Antibody substitutions against a Bacillota metallo-beta-lactamase domain-containing protein

A surface that mixes carboxylates, lysines and exposed tyrosines poses an awkward chemical problem: a binder must cover the rings without stranding the charged groups away from water. This metallo-beta-lactamase domain-containing protein from Bacillota offered such a site, built mainly of helices and loops. Every structure and outcome here was computed rather than measured, with effects judged by comparing modelled interfaces.

Target sequence: MEIIKRPLGLYKANCYVLKEDNQSLIIDPGFHSKHIIEMVGDSTPLAVLLTHGHCDHVSALDEICEYYNIPAYLHEGDHELLQLIRRRPSVYKKKMFTQCIPLQEGILIIDPFHIRVYHTPGHSAGSVCFEIEGHLFTGDTIFKQNVGNSDNYNGDAEDLHKSLCKILELDDALLVEPGHKDSTILGDEKNFIKNLHI

Starting antibody Fv: VH: QVQLQQSGAELVKPGASVKLSCTPSGFSLNKYNIQWVKQRPEQGLEWIGRIIPRYDLIKYDPKFQGKATITADTSSNTAYLQLSSLTSEDTAVYYCASSPLSEDFPWAMEYWGQGTTVTVSS VL: DIEMTQSPSSLGVSVGEKVTMSCKSSQNLYFQYRNKNQLAWYQQKPGQSPKLLIYWASTRYSGVPDRFTGTGSGTDFTLTISSVKAEDLAVYYCQQSLTPLLTFGAGTKLELK

The predicted pose of the binder on its target:
Amino acid sequence: MEIIKRPLGLYKANCYVLKEDNQSLIIDPGFHSKHIIEMVGDSTPLAVLLTHGHCDHVSALDEICEYYNIPAYLHEGDHELLQLIRRRPSVYKKKMFTQCIPLQEGILIIDPFHIRVYHTPGHSAGSVCFEIEGHLFTGDTIFKQNVGNSDNYNGDAEDLHKSLCKILELDDALLVEPGHKDSTILGDEKNFIKNLHI
Amino acid sequence: QVQLQQSGAELVKPGASVKLSCTPSGFSLNKYNIQWVKQRPEQGLEWIGRIIPRYDLIKYDPKFQGKATITADTSSNTAYLQLSSLTSEDTAVYYCASSPLSEDFPWAMEYWGQGTTVTVSS
Amino acid sequence: DIEMTQSPSSLGVSVGEKVTMSCKSSQNLYFQYRNKNQLAWYQQKPGQSPKLLIYWASTRYSGVPDRFTGTGSGTDFTLTISSVKAEDLAVYYCQQSLTPLLTFGAGTKLELK
């Protein structure tokens, strides 16, 4: 599986395009739909996967879904965040928002991709992590030597704590692909996470 | 009622360029896509490409890459098809077609203009 | 690129006859997200612009008579006219919308015998 990563927009949110057998998945289309289209290239995108519903991870969602005529997946805990974006005057004029398929914790199969979805609320109510072929796409729940802020709208510090405990039980060998900044190895982050006061 | 008004017939010489227009009435380009379709005399429909004017996103059929240029001007509420380096193969009727930016009609062509005849003759 | 193959290229009919025409795609047009096949049918009468008849393979567009029925799934699709009227004499095109690169079939011409 090939992974293309590009930090996009003012907040440098990581957009990922995963490619296998000339088919692709798009994770967190934050900004600059034309750059995302370049990342997709000649591959056939099957879906958009959203780690959570904050604007820096979703602002090119409608463009990408309309351009490719593909669905998007988002945990229902964050569907309200997309509605808030649509109510802004500038977003209202572009608004024929993609209706996202509700993500559920467990296995999601979009052949050839086999995805394990973990519900990891805390940064937002609908935050999830995706495990695909030894990579863990953590959105804004875990970063290299940091964790997500739980003080935002629909965030919760107790939920974040429980979610981090769940992640600590995962395979040390998983490659963490965060919503911002550099990749890391989950095993390298576990001591940092264990020592947090949250 | 939604209508697509296209510019009038064009008689042009080989090697020239032509710019065709498509102006919707009853809706804003920011809420619709515009697609262009070619039909040669006594022949079938060929999809040229599509623009999503709200996002300035364009897709062309590879056969028309370099031949066709699709643009839109949201201030005049008009979409354009420019054809360059015209040959006799470009003699055709050119249609614009549209559908709302809606999950109900993904890329089906709900509304059609009347067509613009382009004749390339020496 | 998804190729669309229509057959027959032309079909002679009498008013009142039932007719069927075929559209085959080089790829499966089933879109799991919508649980629909991404195929449309258009009618083009002589001297007129095309008109949308059917979308999602089997859903009639508003105002289309009940005598027009789309069926099929995957790669094989059929348009049926249960009792042809003189006003149905036209060329019929199928079109796939599964990918951003849209393609039409070559058309089936319906002619009076």
């Amino acid at each position: 599986m090939e992974i293309i990563k590009r930090p996009l927009g003012l907040y440098k949110a990581n957009c990922y395009v995963l490619k296998e057998d000339n088919q692709s998945l798009i994770i967190d289309p934050g900004f600059h739909s034309k750059h995302i289209i370049e990342m997709v290239g000649d591959s056939t995108p099957l879906a958009v996967l959203l780690t959570h519903g904050h604007c820096d991870h979703v602002s090119a969602l409608d463009e990408i879904c309309e351009y490719y005529n593909i669905p998007a997946y988002l945990h229902e805990g964050d569907h309200e965040l997309l509605q808030l974006i649509r109510r802004r005057p500038s977003v209202y004029k572009k608004k024929m928002f993609t209706q996202c398929i509700p993500l559920q914790e467990g296995i999601l199969i979009i052949d050839p991709f086999h995805i394990r979805v973990y519900h990891t609320p805390g940064h937002s109510a609908g935050s999830v992590c995706f495990e695909i072929e030894g990579h863990l796409f953590t959105g804004d729940t875990i970063f290299k030597q940091n964790v997500g802020n739980s003080d935002n709208y629909n965030g919760d510090a107790e939920d974040l704590h429980k979610s981090l405990c769940k992640i600590l039980e995962l395979d040390d060998a998983l490659l963490v692909e965060p919503g911002h900044k550099d990749s890391t190895i989950l095993g390298d982050e576990k001591n940092f996470i264990k020592n947090l006061h949250i | 009622q939604v209508q697509l008004q296209q510019s009038g017939a064009e008689l042009v010489k080989p090697g020239a360029s032509v710019k065709l227009s498509c102006t919707p009435s009853g809706f804003s380009l920011n809420k619709y896509n515009i697609q262009w379709v070619k039909q040669r005399p006594e022949q079938g429909l060929e999809w040229i490409g599509r623009i999503i004017p709200r996002y300035d996103l364009i897709k062309y059929d590879p056969k028309f890459q370099g031949k066709a240029t699709i643009t839109a001007d949201t201030s005049s509420n008009t979409a354009y098809l420019q054809l360059s380096s015209l040959t006799s193969e470009d003699t055709a009727v050119y249609y614009c077609a549209s559908s709302p930016l809606s999950e109900d009609f993904p890329w089906a062509m709900e509304y059609w203009g009347q067509g613009t005849t382009v004749t390339v003759s020496s | 690129d998804i190729e669309m193959t229509q057959s027959p290229s032309s079909l002679g009919v009498s008013v009142g006859e039932k007719v069927t025409m075929s559209c085959k795609s080089s790829q499966n047009l089933y879109f799991q997200y919508r649980n629909k096949n991404q195929l449309a049918w258009y009618q083009q009468k002589p001297g007129q612009s095309p008109k949308l008849l059917i979308y999602w393979a089997s859903t009639r567009y508003s105002g289309v008579p009940d005598r027009f029925t789309g069926t099929g799934s995957g790669t094989d699709f059929t348009l049926t006219i249960s009792s042809v009227k003189a006003e149905d004499l036209a060329v019929y095109y199928c079109q796939q919308s599964l990918t951003p690169l849209l393609t039409f079939g070559a058309g089936t011409k319906l002619e009076l015998k």

Numbering runs sequentially along each chain. HC and LC mark the antibody's heavy and light chains, and residues without a prefix belong to the target. Each design was made from, and compared with, the current lead, initially the starting Fv.

1. HC Y55Q/L101T replaced HC Tyr55, which lay against Glu63 and hydrogen-bonded to Glu66, and HC Leu101, which touched Glu66 and Met96. The pair was predicted to weaken binding. No reliable pose emerged, so new contacts could not be read, though smaller polar side chains may have covered the site less well.

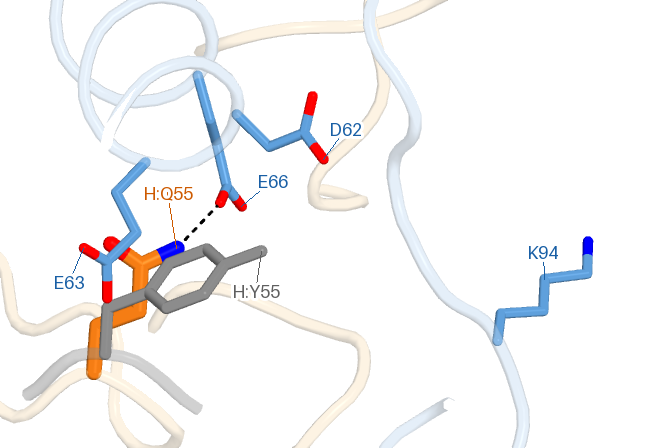
HC Y55Q near Asp62, Glu63, Glu66 and Lys94, with the old side chain gray, the new one orange and target residues blue. These views use one predicted model apiece and draw its polar contacts as dashes; only those that persist from model to model count as bonds in the text.

2. HC I52Y/I58Y changed two CDR-H2 residues beside Tyr67: HC Ile52 rested on it and HC Ile58 only grazed it. The result was computed to be unfavorable, and the antibody could not be placed with confidence. Two added rings may have crowded the loop.

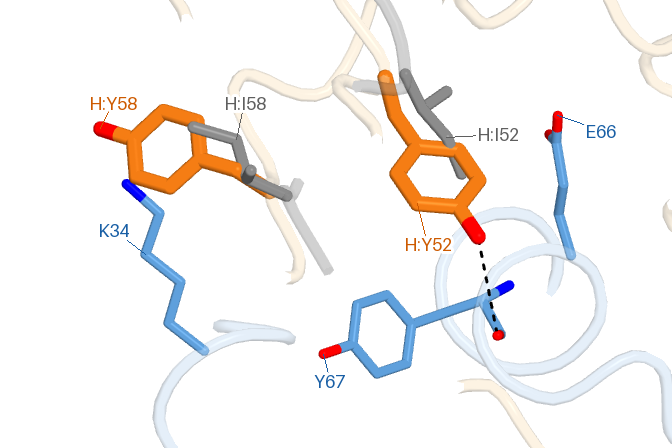
HC I52Y/I58Y with Lys34, Glu66 and Tyr67.

3. HC R54Y/Y55N exchanged HC Arg54, which leaned on Lys94, along with the tyrosine covering Glu63 and Glu66. Predicted binding weakened and the pose was uncertain. A ring at HC 54 apparently did not make up for the side chains removed.

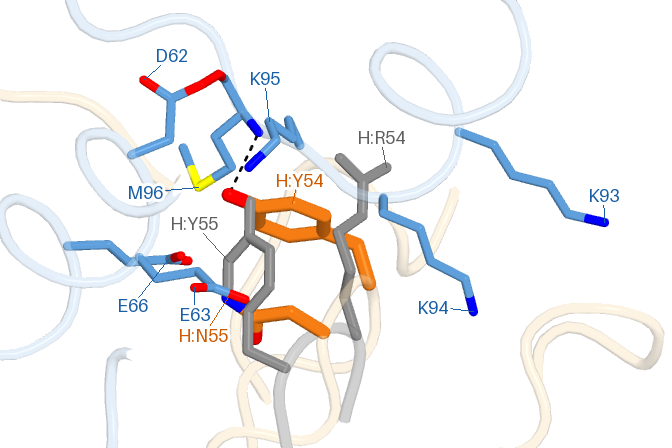
HC R54Y/Y55N with Asp62, Glu63, Glu66 and the Lys93 to Met96 stretch.

4. HC R54E, on its own, reversed the charge next to Lys94. This was predicted to weaken binding, again without a dependable pose. Opposite charges might have been expected to help, and the contacts did not explain the loss. Perhaps another carboxylate was unwelcome near the target's acidic helix.

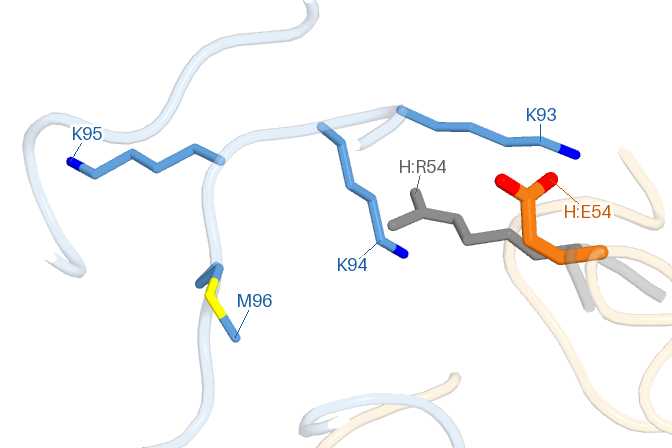
HC R54E beside Lys93, Lys94, Lys95 and Met96.

5. HC Y55D with LC R34F altered the tyrosine on Glu63 and Glu66 and an arginine that just reached Asn69. The combination was computed to be unfavorable and gave no trustworthy complex. An aspartate facing two glutamates would plausibly be repelled, although the LC substitution may have contributed.

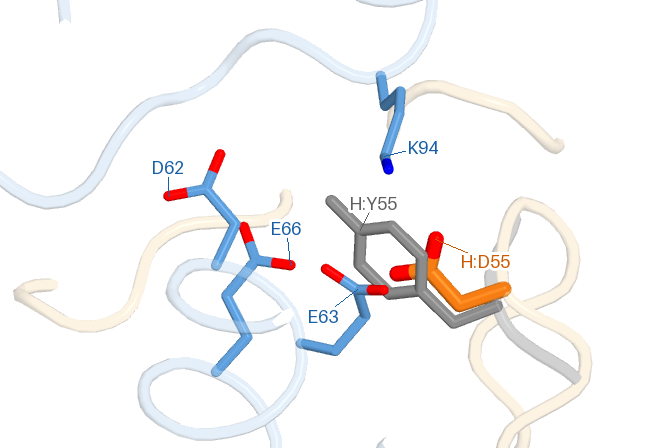
HC Y55D, laid onto the earlier design's pose, with Asp62, Glu63, Glu66 and Lys94.

6. LC R34K/P100R changed the same arginine near Asn69 and LC Pro100, a CDR-L3 residue seated against Tyr67 and Tyr68. Weaker binding was predicted, with the docking unresolved. A long, charged side chain may have been a poor replacement for proline's compact ring.

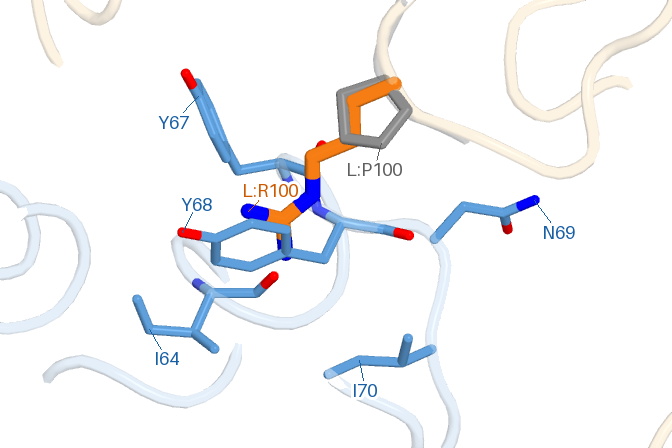
LC P100R, laid onto the earlier design's pose, with Ile64 and the Tyr67 to Ile70 stretch.

7. HC P106H with LC P100F replaced two prolines, the first skimming Asn69 and the second contacting Tyr67 and Tyr68. The design was computed to be unfavorable, and its placement was doubtful. Prolines restrict the backbone, so either loop could have lost a useful shape.

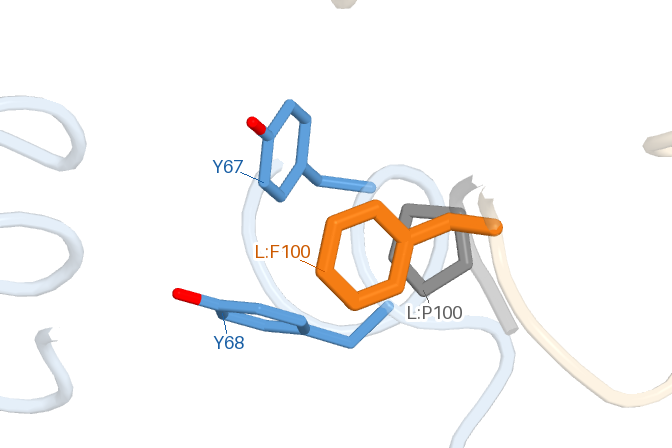
LC P100F beside Tyr67 and Tyr68.

8. HC R54Y/D56E changed the arginine on Lys94 and HC Asp56, which held Lys34 through a salt bridge and a backbone hydrogen bond. This was predicted to weaken binding, and the starting Fv remained the current lead. No convincing pose was found. Glutamate kept the charge, but its extra length, or the loss of HC Arg54, may have upset the fit.

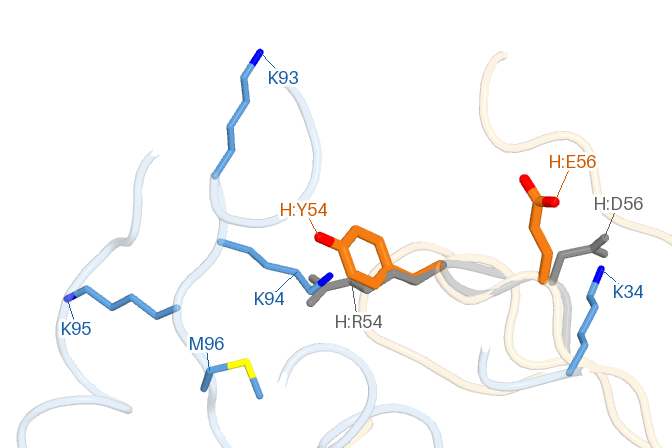
HC R54Y/D56E with Lys34 and the Lys93 to Met96 stretch.

9. HC W107F with LC Q38D changed a CDR-H3 tryptophan lying on Tyr67 and Asn69, and a glutamine at the fringe of Asn69. The pair was predicted to strengthen binding and became the current lead. HC Phe107 kept both contacts, LC Asp38 made no persistent one, and LC Arg34 gained a hydrogen bond to the Asn69 backbone. The smaller ring may have eased the approach, or the aspartate may have oriented the arginine.

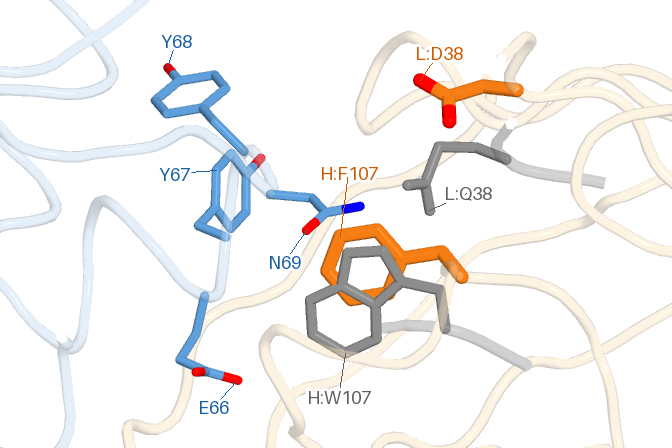
HC W107F and LC Q38D with Glu66, Tyr67, Tyr68 and Asn69.

10. HC Y55W enlarged a ring that now rested on Asp62, Glu63 and Glu66. It was computed to be favorable and was carried forward. HC Trp55 lay against Glu63, reached Phe97 and hydrogen-bonded to Glu66, while HC Leu101 gained contact with Glu66. The broad indole probably bridged helix and loop while still offering a polar NH.

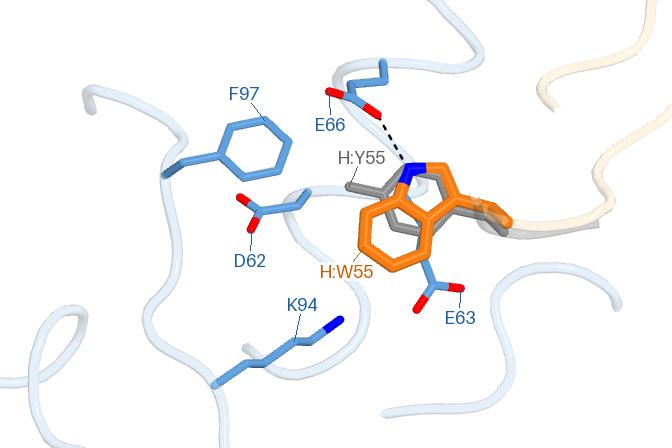
HC Y55W with Asp62, Glu63, Glu66, Lys94 and Phe97.

11. LC R34N shortened the residue hydrogen-bonded to the Asn69 backbone. Binding was predicted to weaken, so the arginine stayed. LC Asn34 had no lasting target contact, probably for lack of reach. Elsewhere, HC Ile52 left Tyr67, HC Trp55 lost its bond to Glu66, and HC Arg54 sat close to the like-charged Lys94. New backbone hydrogen bonds, from HC Ser102 to Glu66 and LC Tyr33 to Asp111, evidently did not compensate.

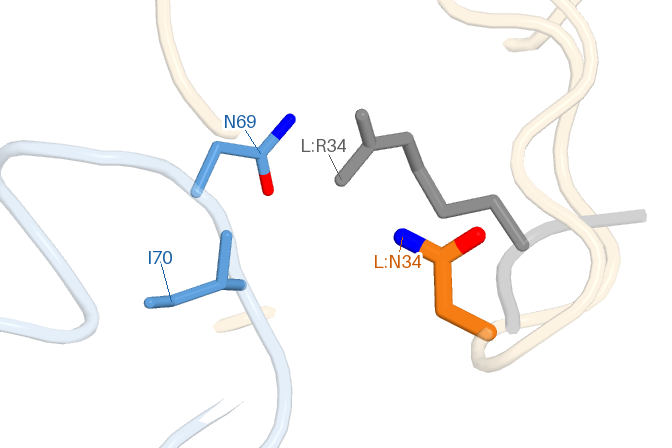
LC R34N near Asn69 and Ile70.

12. HC L101W with LC R34N changed the leucine on Glu66 and the arginine bonded to Asn69. The effect was computed to be strongly unfavorable, leaving no credible pose. Since LC R34N alone had cost less, the bulky tryptophan probably added to the damage.

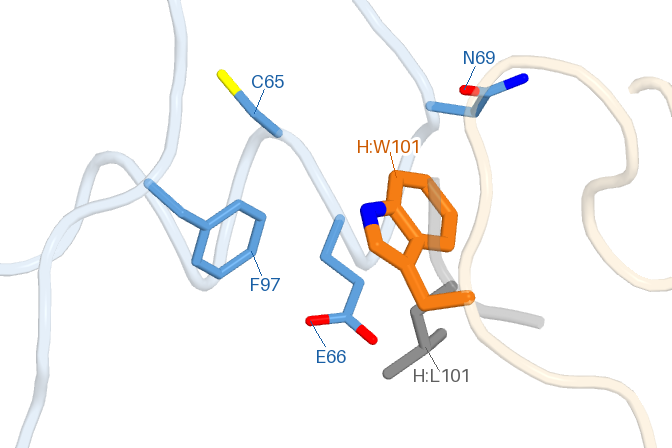
HC L101W with Cys65, Glu66, Asn69 and Phe97.

13. HC W55F with LC P100Y replaced the indole spanning Glu63, Glu66 and Phe97, and the proline against Tyr67 and Tyr68. This was predicted to weaken binding greatly, and no pose could be trusted. Phenylalanine lacks a hydrogen-bond donor, and tyrosine may have been too large for the proline's place.

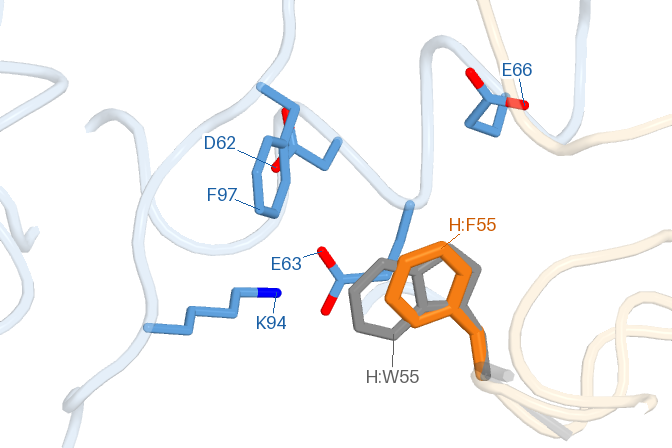
HC W55F with Asp62, Glu63, Glu66, Lys94 and Phe97.

14. HC S102G with LC F31R changed a serine marginally in contact with Asn69 and a phenylalanine lying on Leu46, Ile70 and Pro71. Stronger binding was predicted, and both substitutions entered the current lead. HC Gly102 made a backbone hydrogen bond to Glu66, LC Arg31 bonded to the Asn69 backbone, and LC Arg34 gained a bond to Asn69. These seemingly outweighed the loss of the HC Trp55 bond to Glu66 and of packing by HC Ile52 on Tyr67 and HC Leu57 on Ile37. Glycine's flexibility and arginine's reach could each have helped.

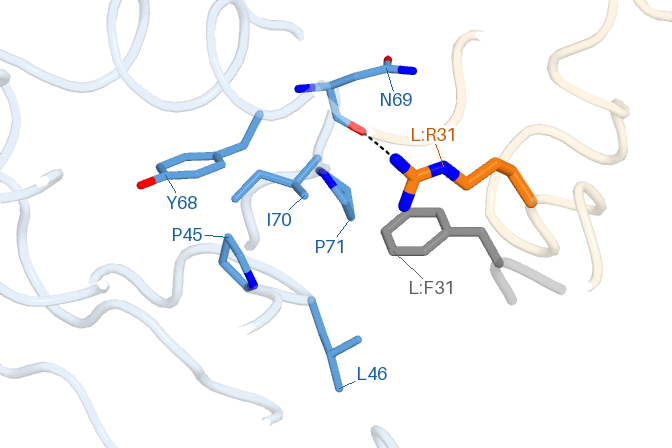
LC F31R with Pro45, Leu46, Tyr68, Asn69, Ile70 and Pro71.

15. HC W55F with LC R31H changed the tryptophan, now covering Asp62, Glu63, Glu66 and Phe97, and the arginine bonded to the Asn69 backbone. The pair was computed to be unfavorable and was dropped. HC Phe55 kept the other contacts but lost Glu66, while LC His31 rested on Pro71 without the bond to Asn69. Each replacement was probably too short.

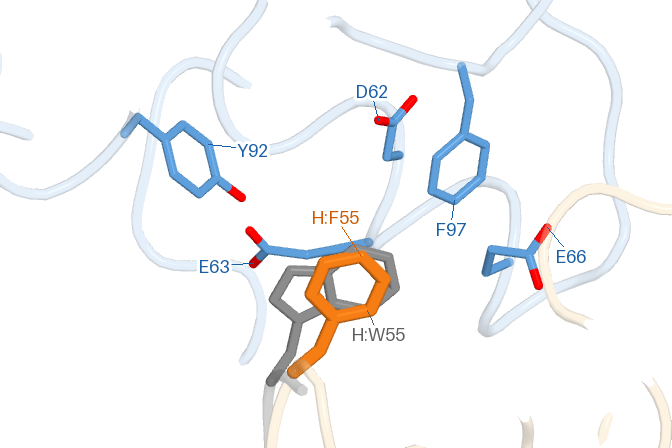
HC W55F with Asp62, Glu63, Glu66, Tyr92 and Phe97.

16. HC E103S with LC S97G replaced a glutamate that by now had no stable target contact and a serine with a backbone hydrogen bond to Asn69. The design was predicted to strengthen binding and became the current lead. Neither new residue held the target, and LC Arg34 lost a bond to Asn69, so the contacts did not account for the gain. Removing a negative charge near an acidic surface was one possible cause.

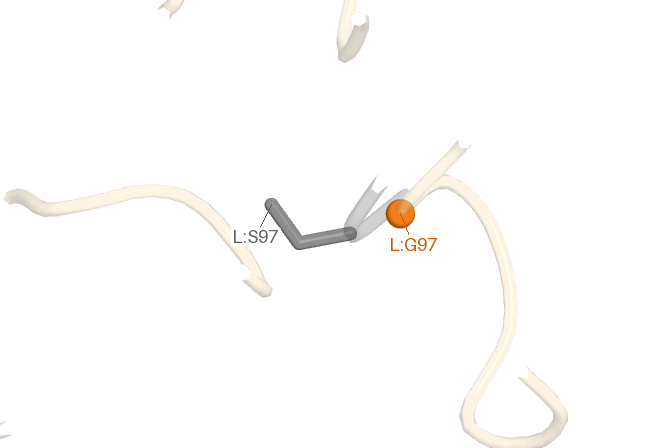
LC S97G, with no target residue close enough to be drawn.

Design 16 was the best overall, carrying HC Y55W/S102G/E103S/W107F and LC F31R/Q38D/S97G. It had a confidently modelled interface and was predicted to bind far better than the starting Fv.

Final sequence: VH: QVQLQQSGAELVKPGASVKLSCTPSGFSLNKYNIQWVKQRPEQGLEWIGRIIPRWDLIKYDPKFQGKATITADTSSNTAYLQLSSLTSEDTAVYYCASSPLGSDFPFAMEYWGQGTTVTVSS VL: DIEMTQSPSSLGVSVGEKVTMSCKSSQNLYRQYRNKNDLAWYQQKPGQSPKLLIYWASTRYSGVPDRFTGTGSGTDFTLTISSVKAEDLAVYYCQQGLTPLLTFGAGTKLELK

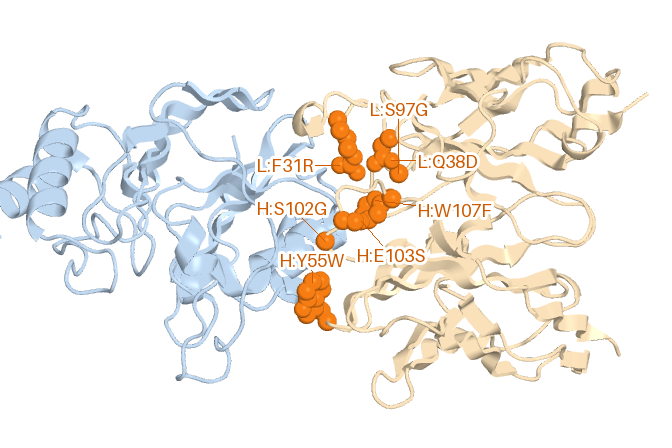
The final complex, with the target pale blue, the binder pale orange and side chains that differ from the start as orange spheres.

The predictions favored a broad aromatic at HC 55, covering Asp62, Glu63, Glu66 and Phe97; tryptophan there was the only gain traced to a single substitution. Around it, HC Ile52 and HC Leu101 gave Glu66 aliphatic cover and HC Gly102 a backbone hydrogen bond. HC Asp56 paired with Lys34, while HC Leu57 and HC Lys59 lay against Tyr67. Compact rings suited Tyr68, which met HC Phe107 and LC Pro100. The Asn69 backbone appeared to want a long hydrogen-bond donor, supplied first by LC Arg34 and finally by LC Arg31. At the edge, LC Tyr33 covered Pro71 and Ile101, and LC Gln32 bonded to the Ile109 backbone.

The predictions argued against glutamate at HC 54 and asparagine at LC 34, each tested alone. Less certainly, since they came only in pairs, they disfavored smaller residues at HC 55, bulky ones at LC 100, and either tryptophan or threonine in place of HC Leu101.